Mutating a minibinder against a Geobacillus cytosolic protein

A glutamate stands out at this site, sitting on a target loop beside a hydrophobic helical surface and offering its carboxylate for hydrogen bonds and salt bridges. The target is a cytosolic protein from an unclassified Geobacillus, possibly a single domain of it.

Target: MEEQLLQFLADEPKWVVRALKLEVEKLERIHHRSDTETWAKIEELVHENSMRYFSFEDGKMFIEVASRLLKDVE

Starting binder, 73 residues: HHHHRRRLLAILRALLQQHKEQIEAMRARHAAKGLPPPTPDYIMIYNFAIAVQEVRVLIALEEEEEEEEEEEE

All structures and binding verdicts here are computed, and none rests on experiment.

The binder's second helix lies along the hydrophobic surface, while its first helix reaches the glutamate, target E12. Each round mutates the current lead, initially the starting binder.

Round 1, V52A and E54Q. Predicted direction of binding: essentially none. In the second helix, V52 packs against target E23, K26, L27 and I30, of which alanine keeps only E23. Q54 largely gives up the glutamate's contact with target L45. This packing seems dispensable here, but neither mutation is kept.

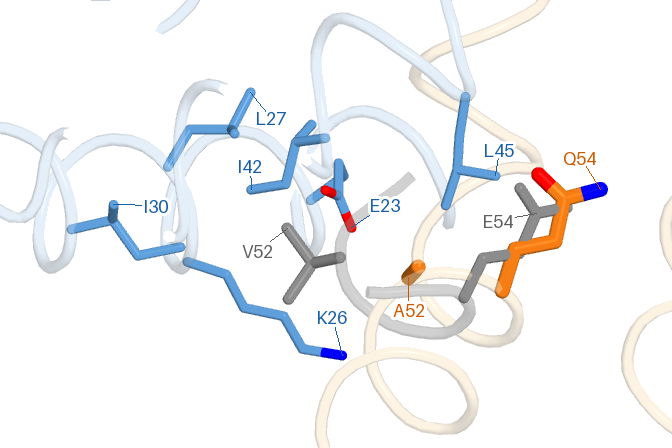
V52A and E54Q near target E23, K26, L27 and L45, with old side chains gray, new ones orange and target residues blue. Only one of the repeated predictions is pictured each time, with dashes for its possible hydrogen bonds; some don't hold up in repeat predictions, and the text doesn't count them.

Round 2 concerns Y42H and I45R. They are predicted to hurt binding badly. In the lead, Y42 rests against target Q7 and F8 and hydrogen bonds to target E12, while I45 nestles among target M1, Q4, L5, F8 and L20. The variant cannot be placed reliably. Burying arginine's charge in that greasy patch is a plausible cause.

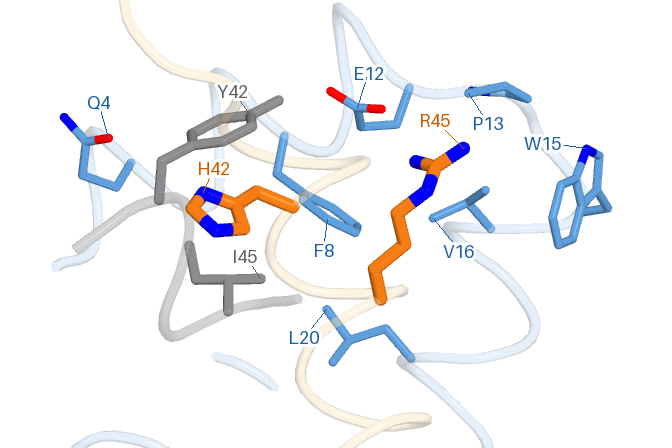
I45R and Y42H laid onto the earlier design's pose, near target Q4, F8, E12 and L20.

Entry for round 3, T39V, Y46F and V55G. Predicted verdict: a severely impaired binder. The mutations remove the hydroxyls with which loop residue T39 and helical Y46 can bond to target Q4 and E12, plus the side chain touching target K41 and I42. No dependable pose emerges, and these losses cannot be separated.

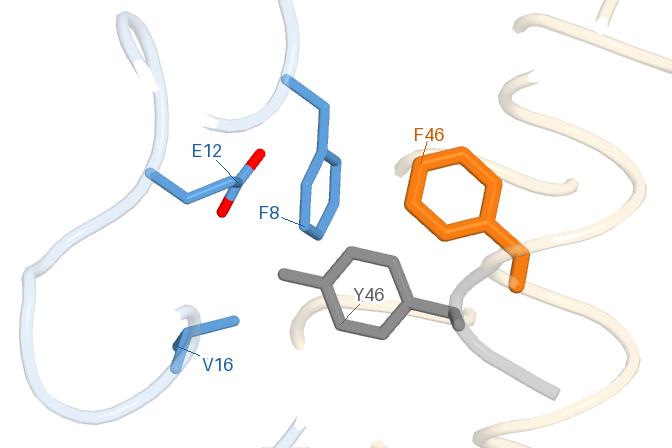
Y46F beside target F8, E12 and V16.

The round 4 takeaway for R29M and F48V: predicted binding holds steady. M29 loses the first-helix salt bridge to target E12. V48 keeps target F54 and F62 but leaves target L27, W39 and V46. Either the bridge and the ring are both expendable or their effects cancel. The lead stays.

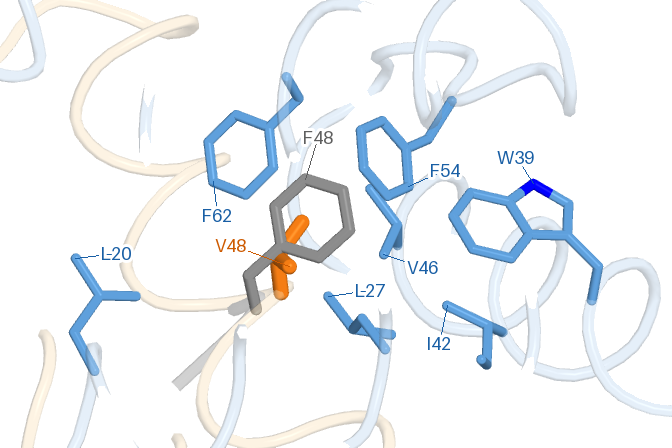
F48V among target L27, W39, V46, F54 and F62.

Round 5, N47D and R56L. Predicted direction of binding: level. Binder position 47 trades a hydrogen bond to the backbone of target V46 for one to target N49. L56 still touches target K26 and removes a positive charge near target K26 and R29. Easing that repulsion brings no evident net benefit, and the pair is dropped.

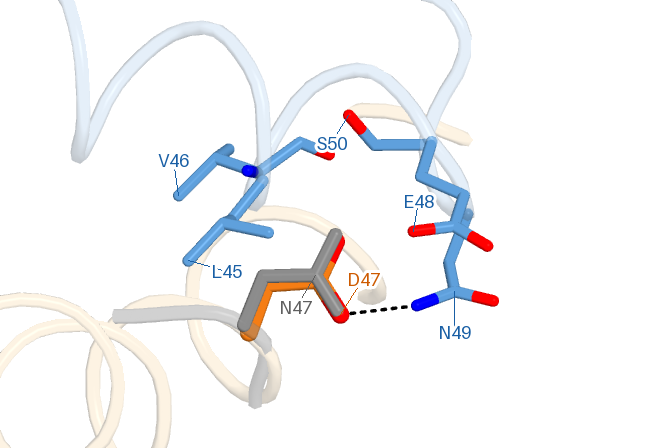
N47D near target V46 and N49.

Round 6 turns to F48I and I59A. They help predicted binding greatly. I48 keeps only target F54 and F62 from the ring's partners, and A59 loses a faint touch on target T38 and K41. Elsewhere, binder A49 and Q53 gain contact with target E23, and binder A51 with target L45, although binder N47 lets go of target V46. Less bulk may let the helix settle more closely, but neither mutation is tested alone. Both enter the current lead.

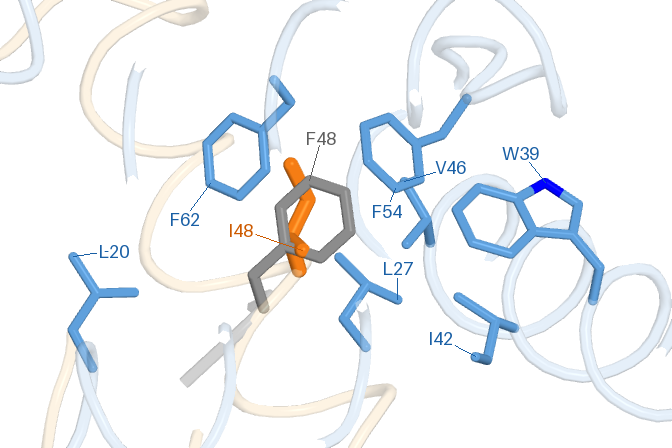
F48I among target L27, W39, V46, F54 and F62.

Entry for round 7, R29E, M44F and Y46R. Predicted verdict: a much weaker binder. In the lead, R29 pairs with target E12, M44 lies against target V46 and F54, and Y46 covers target F8, E12 and V16. The variant has no trustworthy pose. An acid facing target E12 and the loss of the tyrosine ring are both suspects.

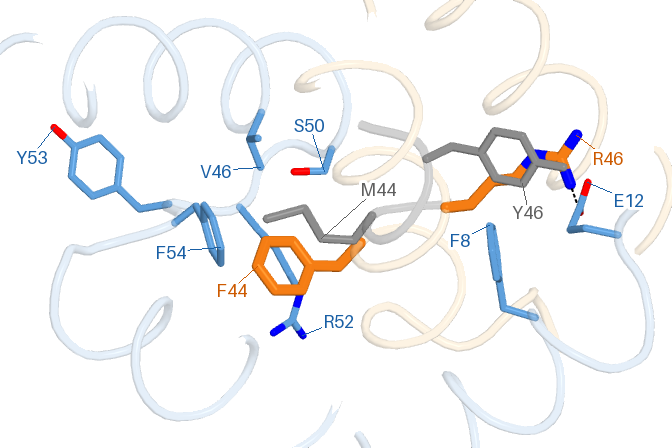
M44F and Y46R near target F8, E12, V46 and F54.

The round 8 takeaway for L16K, L58I and L61I: predicted binding improves. In the first helix, L16 has no lasting target contact, whereas lysine forms a salt bridge with target E48. Position 58 packs against target L45 either way, and position 61 stays off the interface. The new charge pair is the likeliest explanation, though it is not isolated. All three join the current lead.

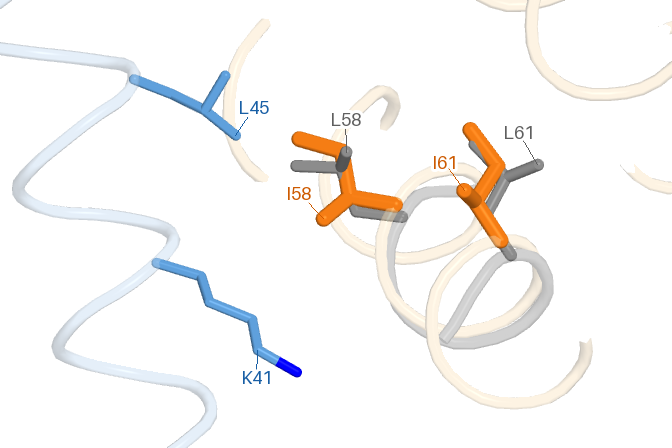
L58I and L61I with target K41 and L45.

Round 9, A49P, I58L and I61L. Predicted direction of binding: sharply downward. P49 adds target L20 to alanine's contact with target E23, L58 only grazes target L45, and position 61 remains free. Binder Y46 loses its bond to target E12. Since both leucines were present in earlier leads, suspicion falls on proline distorting the helix.

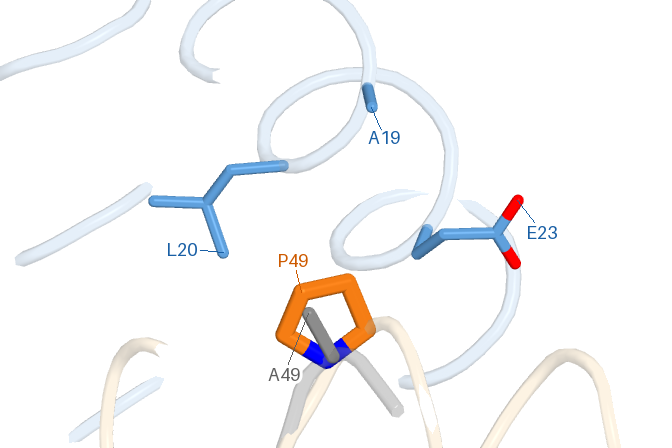
A49P beside target A19, L20 and E23.

Round 10 takes up M26Y, V52L and I58Y. They hurt predicted binding severely. In the lead, M26 brushes target E12, V52 fits against target E23, K26 and L27, and I58 meets target L45. Every replacement is larger, so crowding is possible, but there is no reliable pose to check.

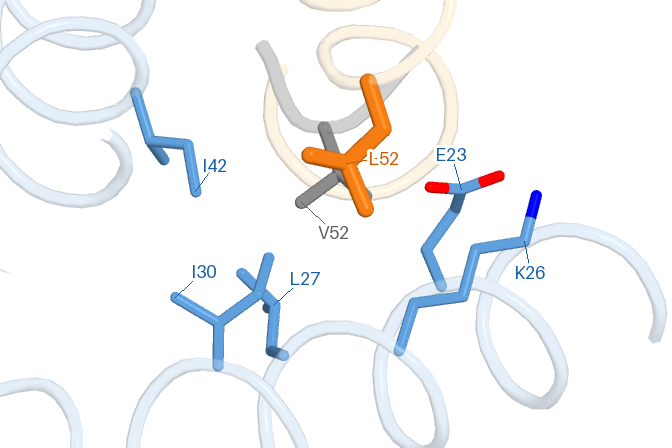
V52L near target E23, K26, L27 and I30.

Entry for round 11, A32R and K33R. Predicted verdict: an equivalent binder. Position 32 stays clear of the target. R33 keeps lysine's hydrogen bond to the backbone of target D11 and adds a salt bridge to that residue, perhaps too exposed to water to be worth much. Neither is kept.

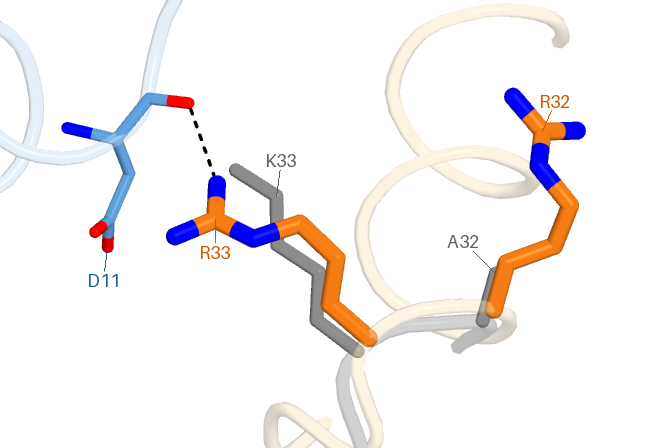
K33R and A32R with target D11.

The round 12 takeaway for D41T, Y46T and E62D: predicted binding deteriorates steeply. T41 still touches target Q4 but loses the salt bridge to target R52. T46 scarcely reaches target F8 and abandons target E12 and V16. D62 preserves the bridge to target K41, so the first two mutations look more responsible.

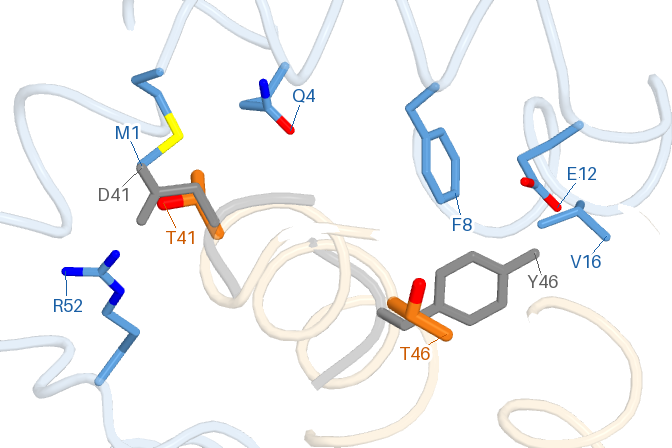
D41T and Y46T near target Q4, F8, E12 and R52.

Round 13, H3E and V55G. Predicted direction of binding: strongly downward. Position 3 has no stable target contact in either form. V55 packs against target T38, K41 and I42, while glycine merely skims target L45. Lost packing and a more flexible helix probably explain the drop, and distant hydrogen bonds to target D11 and E12 disappear too.

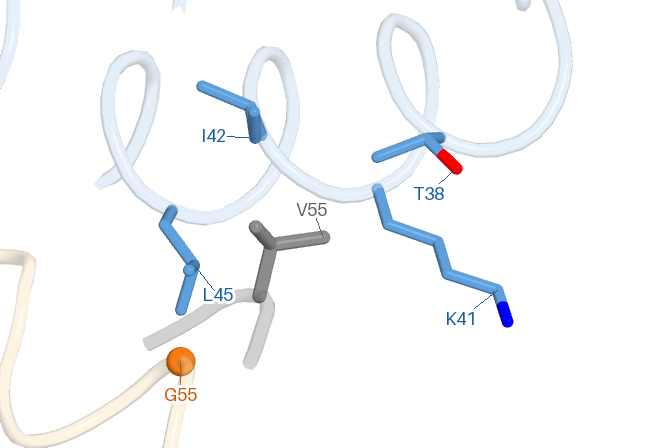
V55G near target T38, K41, I42 and L45.

Round 14 brings K33R, Y46A and A49G. They hurt predicted binding. R33 swaps a backbone hydrogen bond for a salt bridge at target D11. A46 retains only a trace of contact with target F8, and G49 loosens the packing on target E23. K33R was tolerated in round 11, which points toward the two truncations.

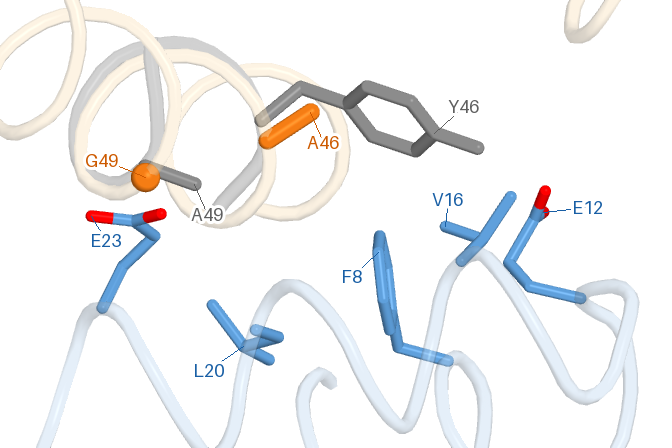
Y46A and A49G near target F8, E12, V16 and E23.

Entry for round 15, I43V, R56L and E70A. Predicted verdict: a comparable binder. Positions 43 and 70 make no persistent target contact before or after. L56 again replaces repulsion from target K26 with packing, again without net gain, suggesting that this charge costs little. The lead is unchanged.

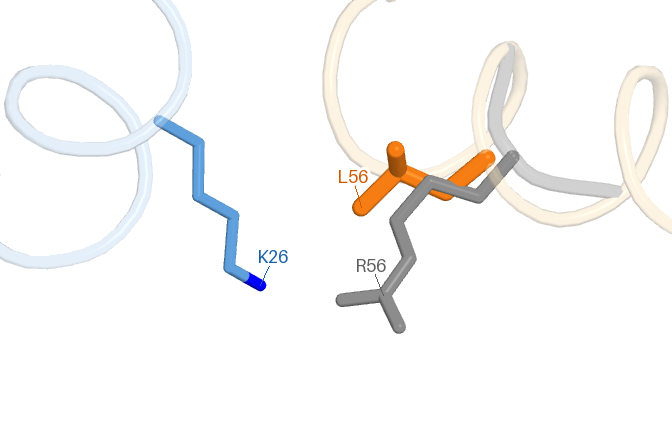
R56L beside target K26.

The round 16 takeaway for Y42H and I48L: predicted binding deteriorates greatly. H42 keeps target F8 and the bond to target E12, exchanging target Q7 for D11. L48 adds target V46 to F54 and F62. These local contacts hardly explain the loss. However, binder K33, T39 and Y46 all lose hydrogen bonds, which may reflect a shifted pose.

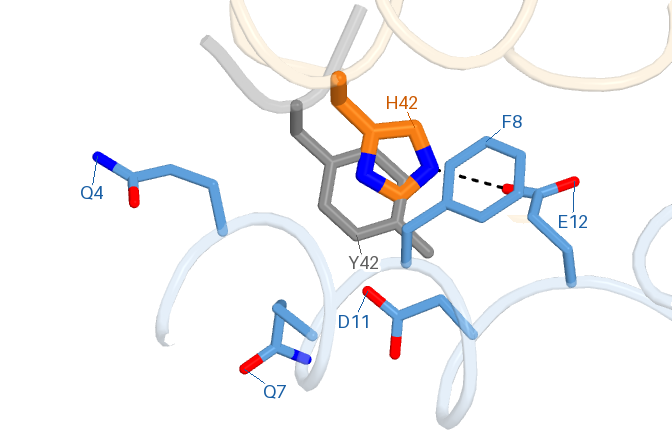
Y42H near target Q7, F8, D11 and E12.

Round 17, R29W, Y42S and Y46H. Predicted direction of binding: downward. W29 stays against target P13 and bonds to the backbone of target D11, but forfeits the salt bridge to target E12. S42 and H46 only brush target F8 and no longer bond to target E12. New contacts from binder M26 and H30 apparently fall short of compensating.

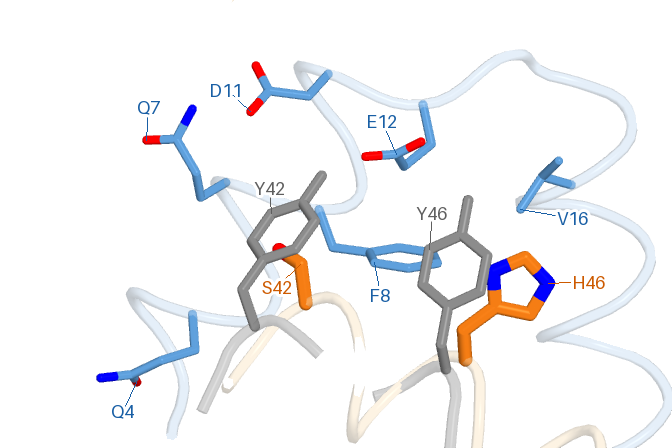
Y42S and Y46H near target F8, E12 and V16.

Round 18 concerns M44F, N47D and V55P. They are predicted to hurt binding heavily. F44 adds target M1 and F62 to methionine's partners, and D47 firms up a faint contact with target V46. P55, however, loses target T38, K41 and I42. That gap, with proline's tendency to bend helices, probably outweighs the extra packing.

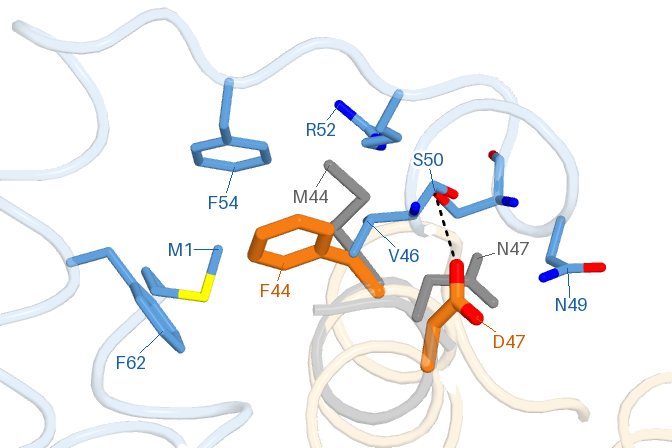
M44F and N47D near target M1, V46, F54 and F62.

The best design overall is the round 8 lead, carrying L16K, F48I, L58I, I59A and L61I. Its interface is modelled with confidence, and it is predicted to bind far better than the start.

Final binder: HHHHRRRLLAILRALKQQHKEQIEAMRARHAAKGLPPPTPDYIMIYNIAIAVQEVRVIAAIEEEEEEEEEEEE

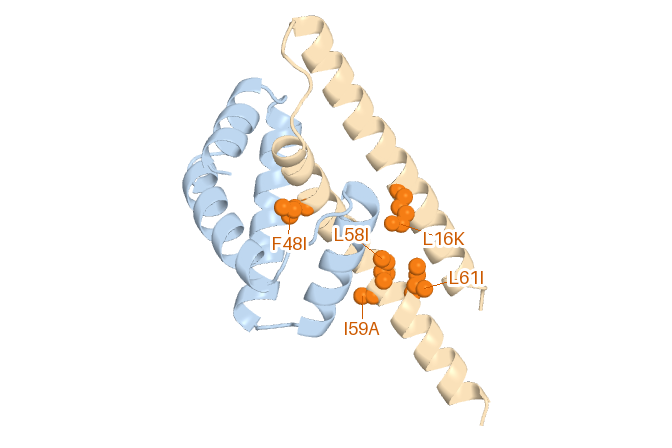
The final complex, with the target pale blue, the binder pale orange and side chains that differ from the start as orange spheres.

The predictions favor an unbroken second helix with tyrosines at binder positions 42 and 46, which both cover target F8 and hydrogen bond to target E12. They favor hydrophobic side chains of moderate size along that helix: M44, I45 in the patch around target L5 and L20, I48 against target F54 and F62, and V55 against target T38, K41 and I42, with small alanines at 49, 51 and 59. Around this core, the preferred model pairs binder K16, R29, D41 and E62 with target E48, E12, R52 and K41, respectively.

Because the mutations come in groups, these assignments remain inferences. Variants that add a salt bridge at binder position 33 or remove the charge at 56 show no clear predicted gain. The predictions disfavor variants that replace either tyrosine, put a charge at 45, enlarge 26, 52 and 58 together, or place glycine or proline at 49 or 55.